Designing an antibody against a DUF1883 domain-containing protein

The target, a DUF1883 domain-containing protein or one domain of it: MARVKASLKLFGGDTVVVRCSERCHIHLMSENKRLKETQTDILSVQDRDNAWLTVPYTGVWNVLIDSHSQSLEHSISYIAA

The starting antibody Fv: VH: QVQLQESGPGLVKPSETLSLTCTVSGFSASSYAVHWVRQAPGKGLEWLGVILILGLTFYNTPFTSRLTISVDTSKNQFSLKLSSVTAADTAVYYCARNSGGIYDHWGQGTLVTVSS VL: EIVLTQSPDFQSVTPKEKVTITCRASQSIDSYLHWYQQKPDQSPKLLIKHASTLQSGIPSRFSGSGSGTDFTLTINSLEAEDAATYYCQQTDRLPRTFGQGTKLEIK

The site combines the target's C-terminal tail (I79 to A81), loop residues F11, G12, R34 and P56 to T58, and strand residues including G13, T15 and T54. The heavy chain mainly meets the tail, and the light chain the loops. Numbering is sequential along each chain, without an antibody scheme. All structures and binding changes are computed, and none is confirmed by experiment. Each variant is built on the running best, initially the starting design, and compared with it; only improvements carry forward.

Light-chain D92, in CDR-L3, forms a salt bridge with target R34 and backbone hydrogen bonds with T58. Does D92L hurt binding?

Prediction: Yes, badly. The complex has no reliable model, but leucine probably suits this polar spot poorly.

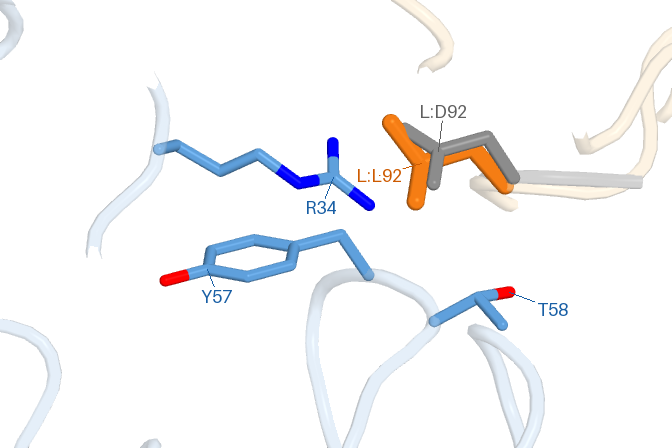
Light-chain D92L overlaid on the earlier pose, with the old side chain gray, the new orange, and target R34, Y57 and T58 blue. Here and below, any dashes link polar atoms that lie close in one sampled model; some don't hold up in repeat predictions, and the text doesn't count them.

Heavy-chain L52 lies against the target's tail, heavy-chain N98 hydrogen-bonds to target A81, and light-chain Y32 touches target F11 and T58. What consequence does heavy-chain L52F + N98Y + light-chain Y32W have?

Prediction: Binding becomes much weaker, with no dependable pose. All three side chains grow, suggesting crowding, though none can be singled out.

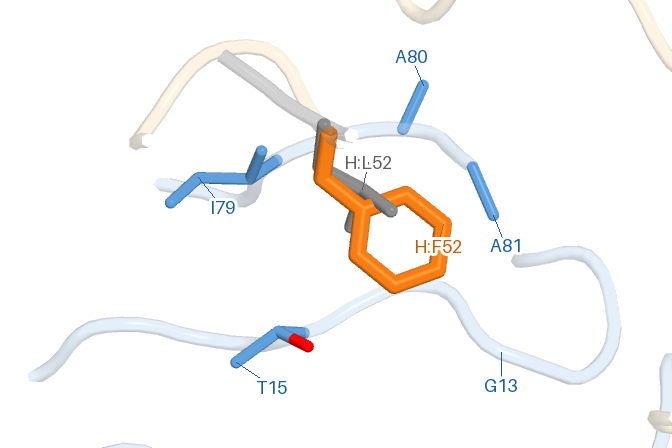
Heavy-chain L52F overlaid on the earlier pose, near target G13, T15 and I79 to A81.

Light-chain R96, in CDR-L3, hydrogen-bonds to the backbone of target G12. Which direction does binding move with R96Y?

Prediction: Sharply downward. No convincing arrangement emerges; a rigid ring may be unable to reach that backbone as flexible arginine does.

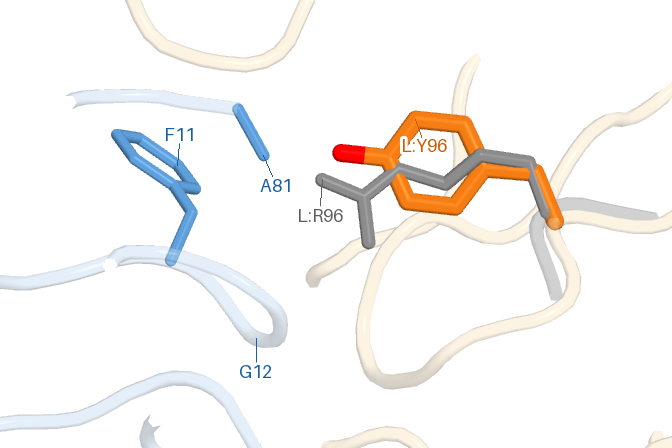
Light-chain R96Y overlaid on the earlier pose, near target F11, G12 and A81.

Heavy-chain N98, in CDR-H3, rests against target A81 and bonds to its backbone. Is N98Y alone positive, negative or null for affinity?

Prediction: Strongly negative, most likely, even without its earlier companions. The pose is again uncertain, but tyrosine may be too bulky beside the target's last residue.

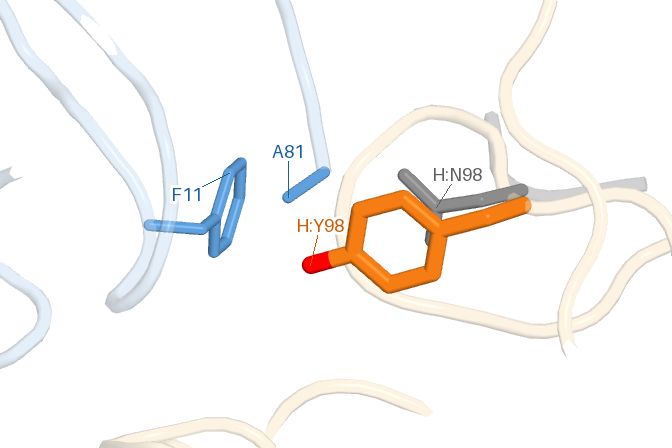
Heavy-chain N98Y with target F11 and A81.

Heavy-chain L52, in CDR-H2, makes nonpolar contact with target I79, A80 and A81. Does L52K hurt binding?

Prediction: No, it helps, and the variant becomes the running best. Lysine keeps those contacts and hydrogen-bonds to target T15 and the G13 backbone, although heavy-chain F58 leaves target T54. Its hydrocarbon stem probably stands in for leucine while its amine reaches polar partners.

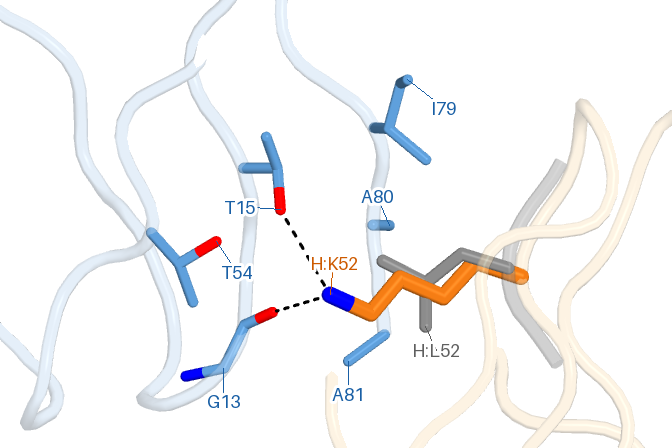
Heavy-chain L52K with target G13, T15, T54 and I79 to A81.

Neighbouring heavy-chain I53 leans on target I79. What does I53T do to binding?

Prediction: Binding becomes stronger, and T53 is carried forward. Both its backbone and its hydroxyl hydrogen-bond to the target A80 backbone. That plausibly gives it the edge over isoleucine, despite lost contacts from heavy-chain L56 to target T15 and heavy-chain N98 to target A81.

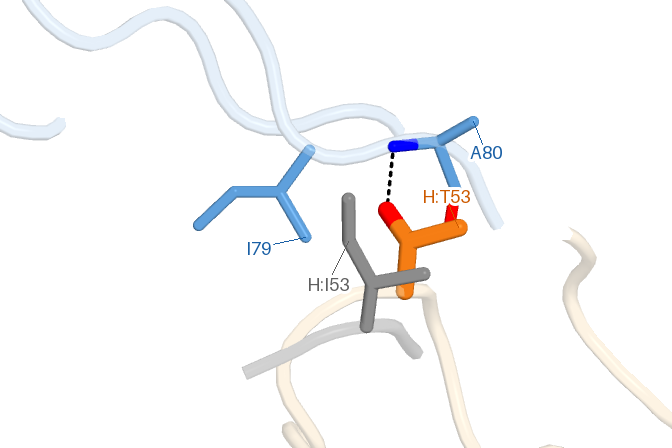
Heavy-chain I53T with target I79 and A80.

Light-chain R93 touches target Y57 and sits near the similarly positive target R34. Which way does binding move with R93H?

Prediction: It stays about flat, so R93 remains. Histidine only grazes target P56 and Y57, while heavy-chain N98 regains its bond to target A81. Reduced repulsion may offset poorer packing.

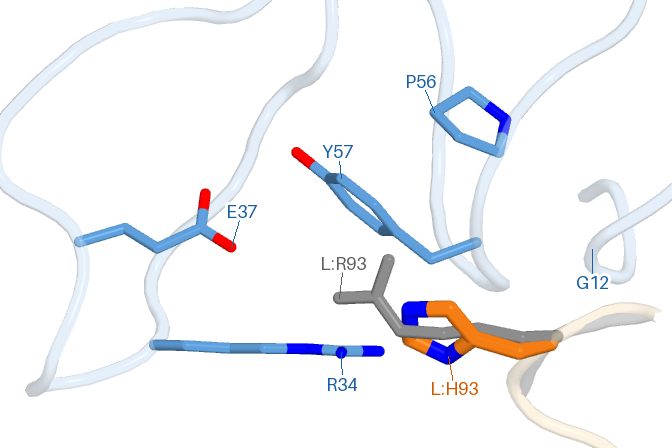
Light-chain R93H with target R34, P56 and Y57.

Light-chain D92 still pairs with target R34 and bonds to T58. How does D92K rate for affinity?

Prediction: Very negative, most likely. Lysine keeps the T58 bonds and touches target Y57, but the salt bridge goes, as does the bond from light-chain R96 to target G12. A positive charge is probably unwelcome beside R34.

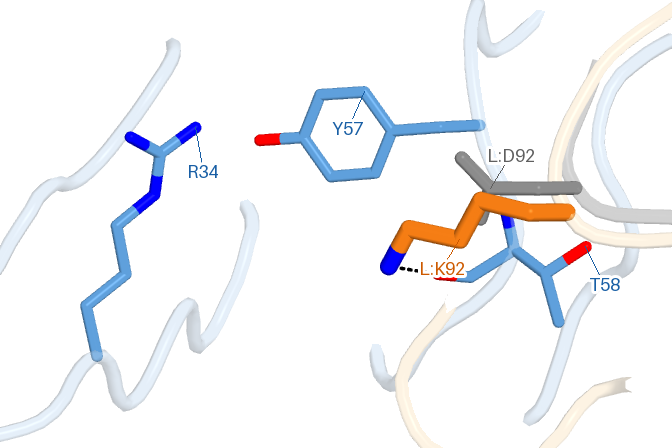
Light-chain D92K with target R34, Y57 and T58.

Does light-chain D92S, which replaces the same partner of target R34 with a small neutral residue, hurt binding?

Prediction: Yes, severely. Serine's backbone still bonds to target T58, and light-chain D30 takes up a salt bridge with R34, but light-chain R96 again loses target G12. Apparently a bridge from elsewhere cannot replace what aspartate supplies here.

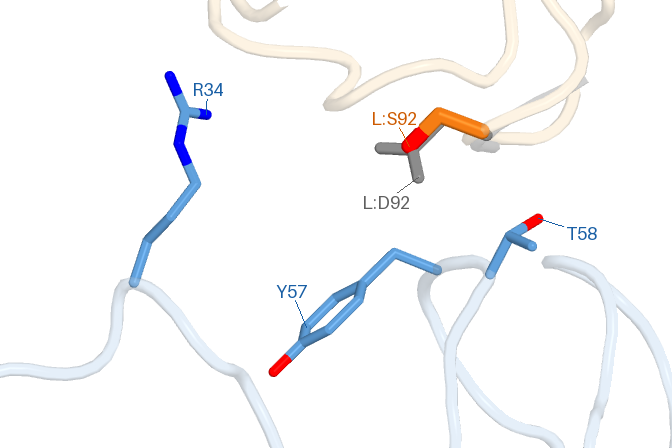
Light-chain D92S with target R34, Y57 and T58.

Heavy-chain K52 holds target G13 and the tail, heavy-chain G100 skims target F11, and light-chain L94 touches target G13. What follows from heavy-chain K52R + G100A + light-chain L94K?

Prediction: Binding becomes far weaker, and the antibody cannot be placed reliably. Crowded positive charges near G13 are one possible cause, but the substitutions are not separated.

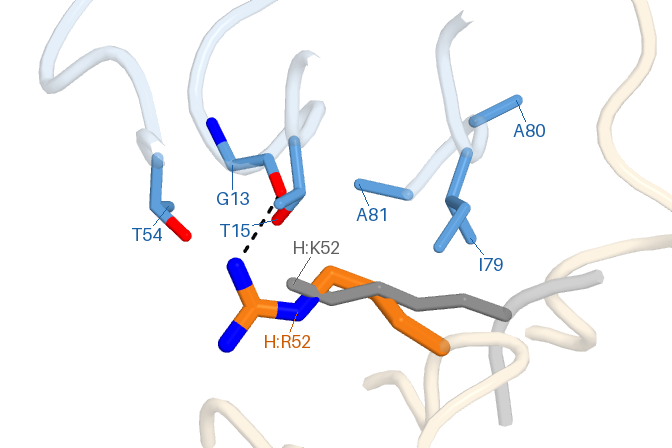
Heavy-chain K52R with target G13, T15 and I79 to A81.

Heavy-chain T53 bonds to target A80, and heavy-chain L56 now touches target I79. Where does binding go with T53I + L56I?

Prediction: Downward. I53 meets target I79, I56 meets target W52, and heavy-chain N98 recovers target A81. Losing the A80 bonds probably contributes, given the earlier comparison of threonine with isoleucine.

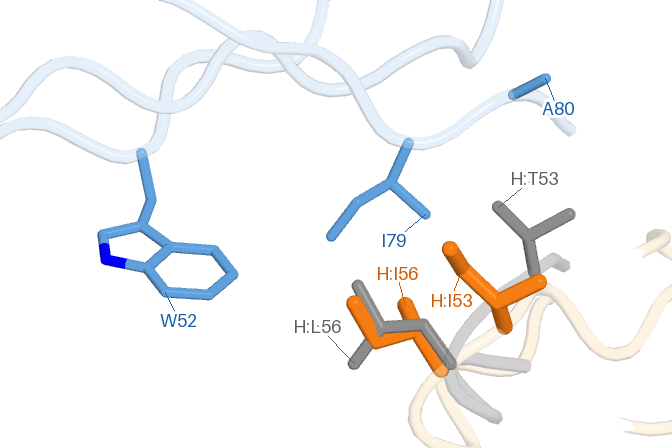
Heavy-chain T53I + L56I with target W52, I79 and A80.

Heavy-chain A29, in CDR-H1, has no lasting target contact, while heavy-chain T53 bonds to target A80. Is A29V + T53W positive, negative or null?

Prediction: Positive, most likely, and both enter the running best. V29 makes no lasting contact either, and W53 merely brushes target I79. Heavy-chain H35, L54 and L56 gain packing against target A81, W52 and T15 respectively, while L56 leaves I79. The substituted residues' own contacts do not explain the gain; the loops may settle differently.

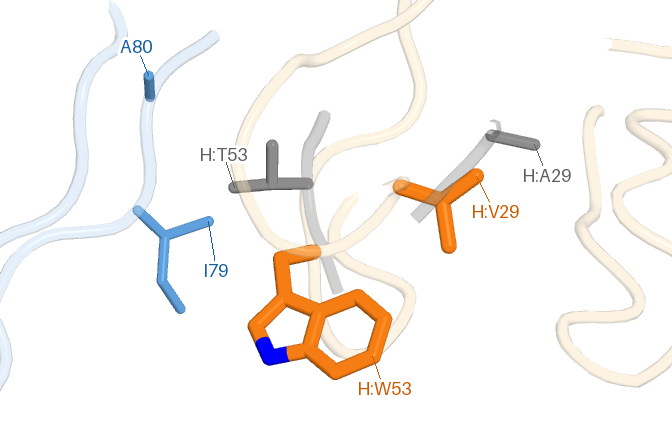
Heavy-chain A29V + T53W with target I79 and A80.

Heavy-chain K52 bonds to target G13 and T15 and lines the tail, heavy-chain L54 touches target W52, and light-chain S28 grazes target R34. Does heavy-chain K52N + L54I + light-chain S28R hurt binding?

Prediction: Yes, it does. I54 touches target W52 and I79, and R28 touches target L35 and bonds through its backbone to R34, but N52 retains only I79, and heavy-chain L56 loses target W52. Giving up lysine's reach may outweigh the additions.

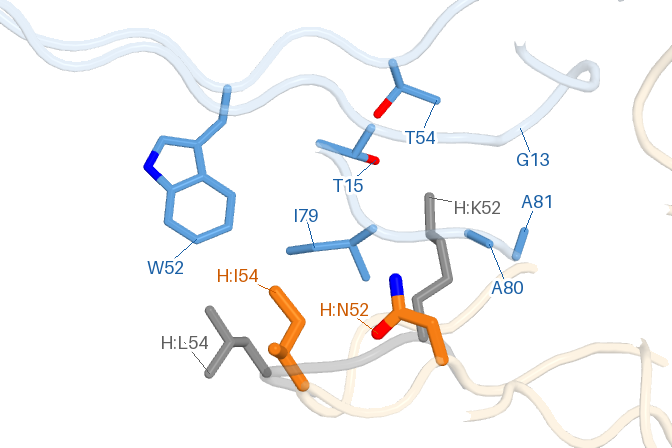
Heavy-chain K52N + L54I with target G13, T15, W52 and I79.

Light-chain L94 sits against target G13. What consequence does L94M have?

Prediction: Essentially none, so leucine stays. Methionine covers G13 too, though heavy-chain K52 slips off target I79. Either medium-sized nonpolar side chain seems adequate.

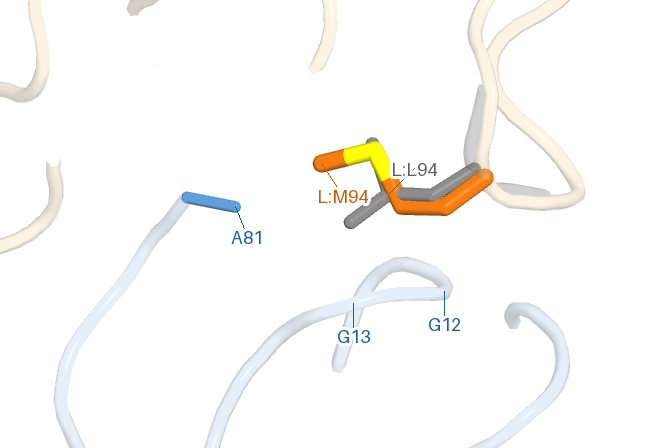
Light-chain L94M with target G12, G13 and A81.

Heavy-chain A33 touches target A81, heavy-chain W53 brushes target I79, and light-chain R96 bonds to target G12. Which direction does binding take with heavy-chain A33P + W53I + light-chain R96Y?

Prediction: Steeply downward. P33 contacts target A80 and A81, I53 hardly reaches I79, and Y96 grazes G12 without bonding. R96Y is the likeliest cause, since it is damaging alone.

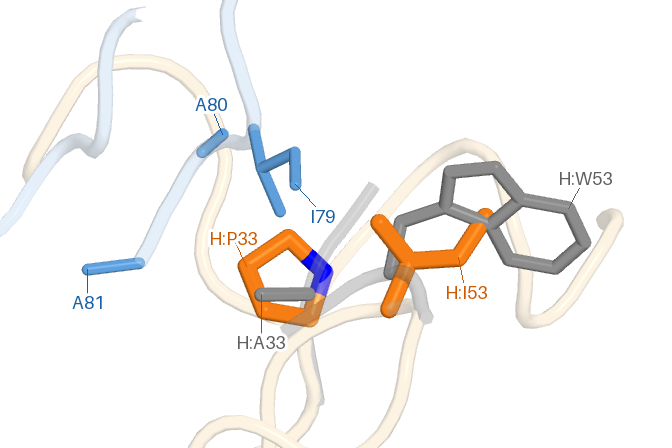
Heavy-chain A33P + W53I with target I79, A80 and A81.

Light-chain Y32 now touches target K9 and T58; light-chain T91 and D92 bond to T58, and D92 pairs with target R34. How does Y32W + T91I + D92N rate?

Prediction: Null, most likely, leaving the running best unchanged. W32 and I91 both gain target F11, and N92 keeps bonding to T58 without the salt bridge. Asparagine's resemblance to aspartate may suffice, or the added packing may mask a loss.

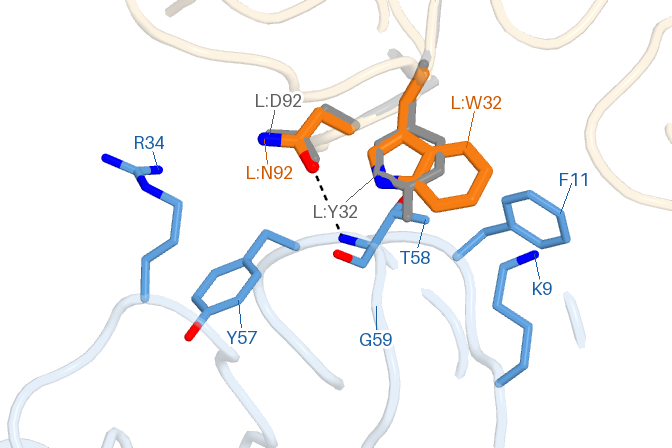
Light-chain Y32W + D92N with target K9, F11, R34 and T58.

Heavy-chain W53 and G100 lightly touch target I79 and F11 respectively, and the light-chain T91 backbone bonds to target T58. Does heavy-chain W53T + G100D + light-chain T91Y hurt binding?

Prediction: No, it helps, and all three are kept. T53 restores the bonds to target A80, Y91 lies against F11 while holding T58, and D100 only skims F11. The new bonds and aromatic packing may together outweigh losses elsewhere, including the bond from heavy-chain K52 to target T15.

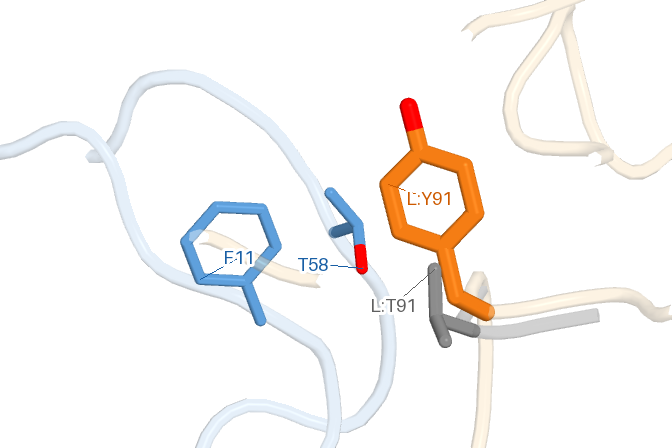
Light-chain T91Y with target F11 and T58.

This variant is the best overall, predicted to bind far better than the start. It carries heavy-chain A29V + L52K + I53T + G100D and light-chain T91Y: VH: QVQLQESGPGLVKPSETLSLTCTVSGFSVSSYAVHWVRQAPGKGLEWLGVIKTLGLTFYNTPFTSRLTISVDTSKNQFSLKLSSVTAADTAVYYCARNSDGIYDHWGQGTLVTVSS VL: EIVLTQSPDFQSVTPKEKVTITCRASQSIDSYLHWYQQKPDQSPKLLIKHASTLQSGIPSRFSGSGSGTDFTLTINSLEAEDAATYYCQQYDRLPRTFGQGTKLEIK

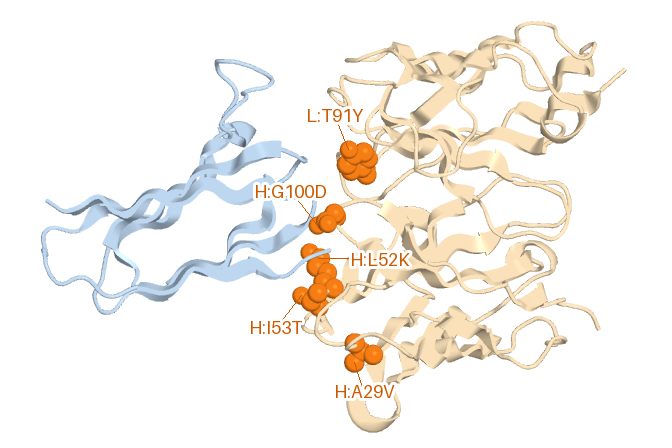
The final complex, with the target pale blue, the binder pale orange and side chains that differ from the start as orange spheres.

The predictions favor a binder that hydrogen-bonds to the target's backbone while covering nearby nonpolar groups. At the tail, that means lysine at heavy-chain 52, long enough to line the tail and reach target G13, with heavy-chain H35 and N98 bonding to target A81 and heavy-chain L54 and L56 covering target I79. At heavy-chain 53, threonine is favored over isoleucine, though tryptophan also does well alongside A29V.

At the target's loops, they favor light-chain R96 for the G12 backbone, leucine or methionine at light-chain 94 against G13, and light-chain D92 between R34 and T58. A larger side chain at light-chain 91 may help by covering target F11, although no variant isolates it. They argue against tyrosine at heavy-chain 98 or light-chain 96, and against leucine, lysine or serine at light-chain 92, where asparagine is tolerated in the one combination tried.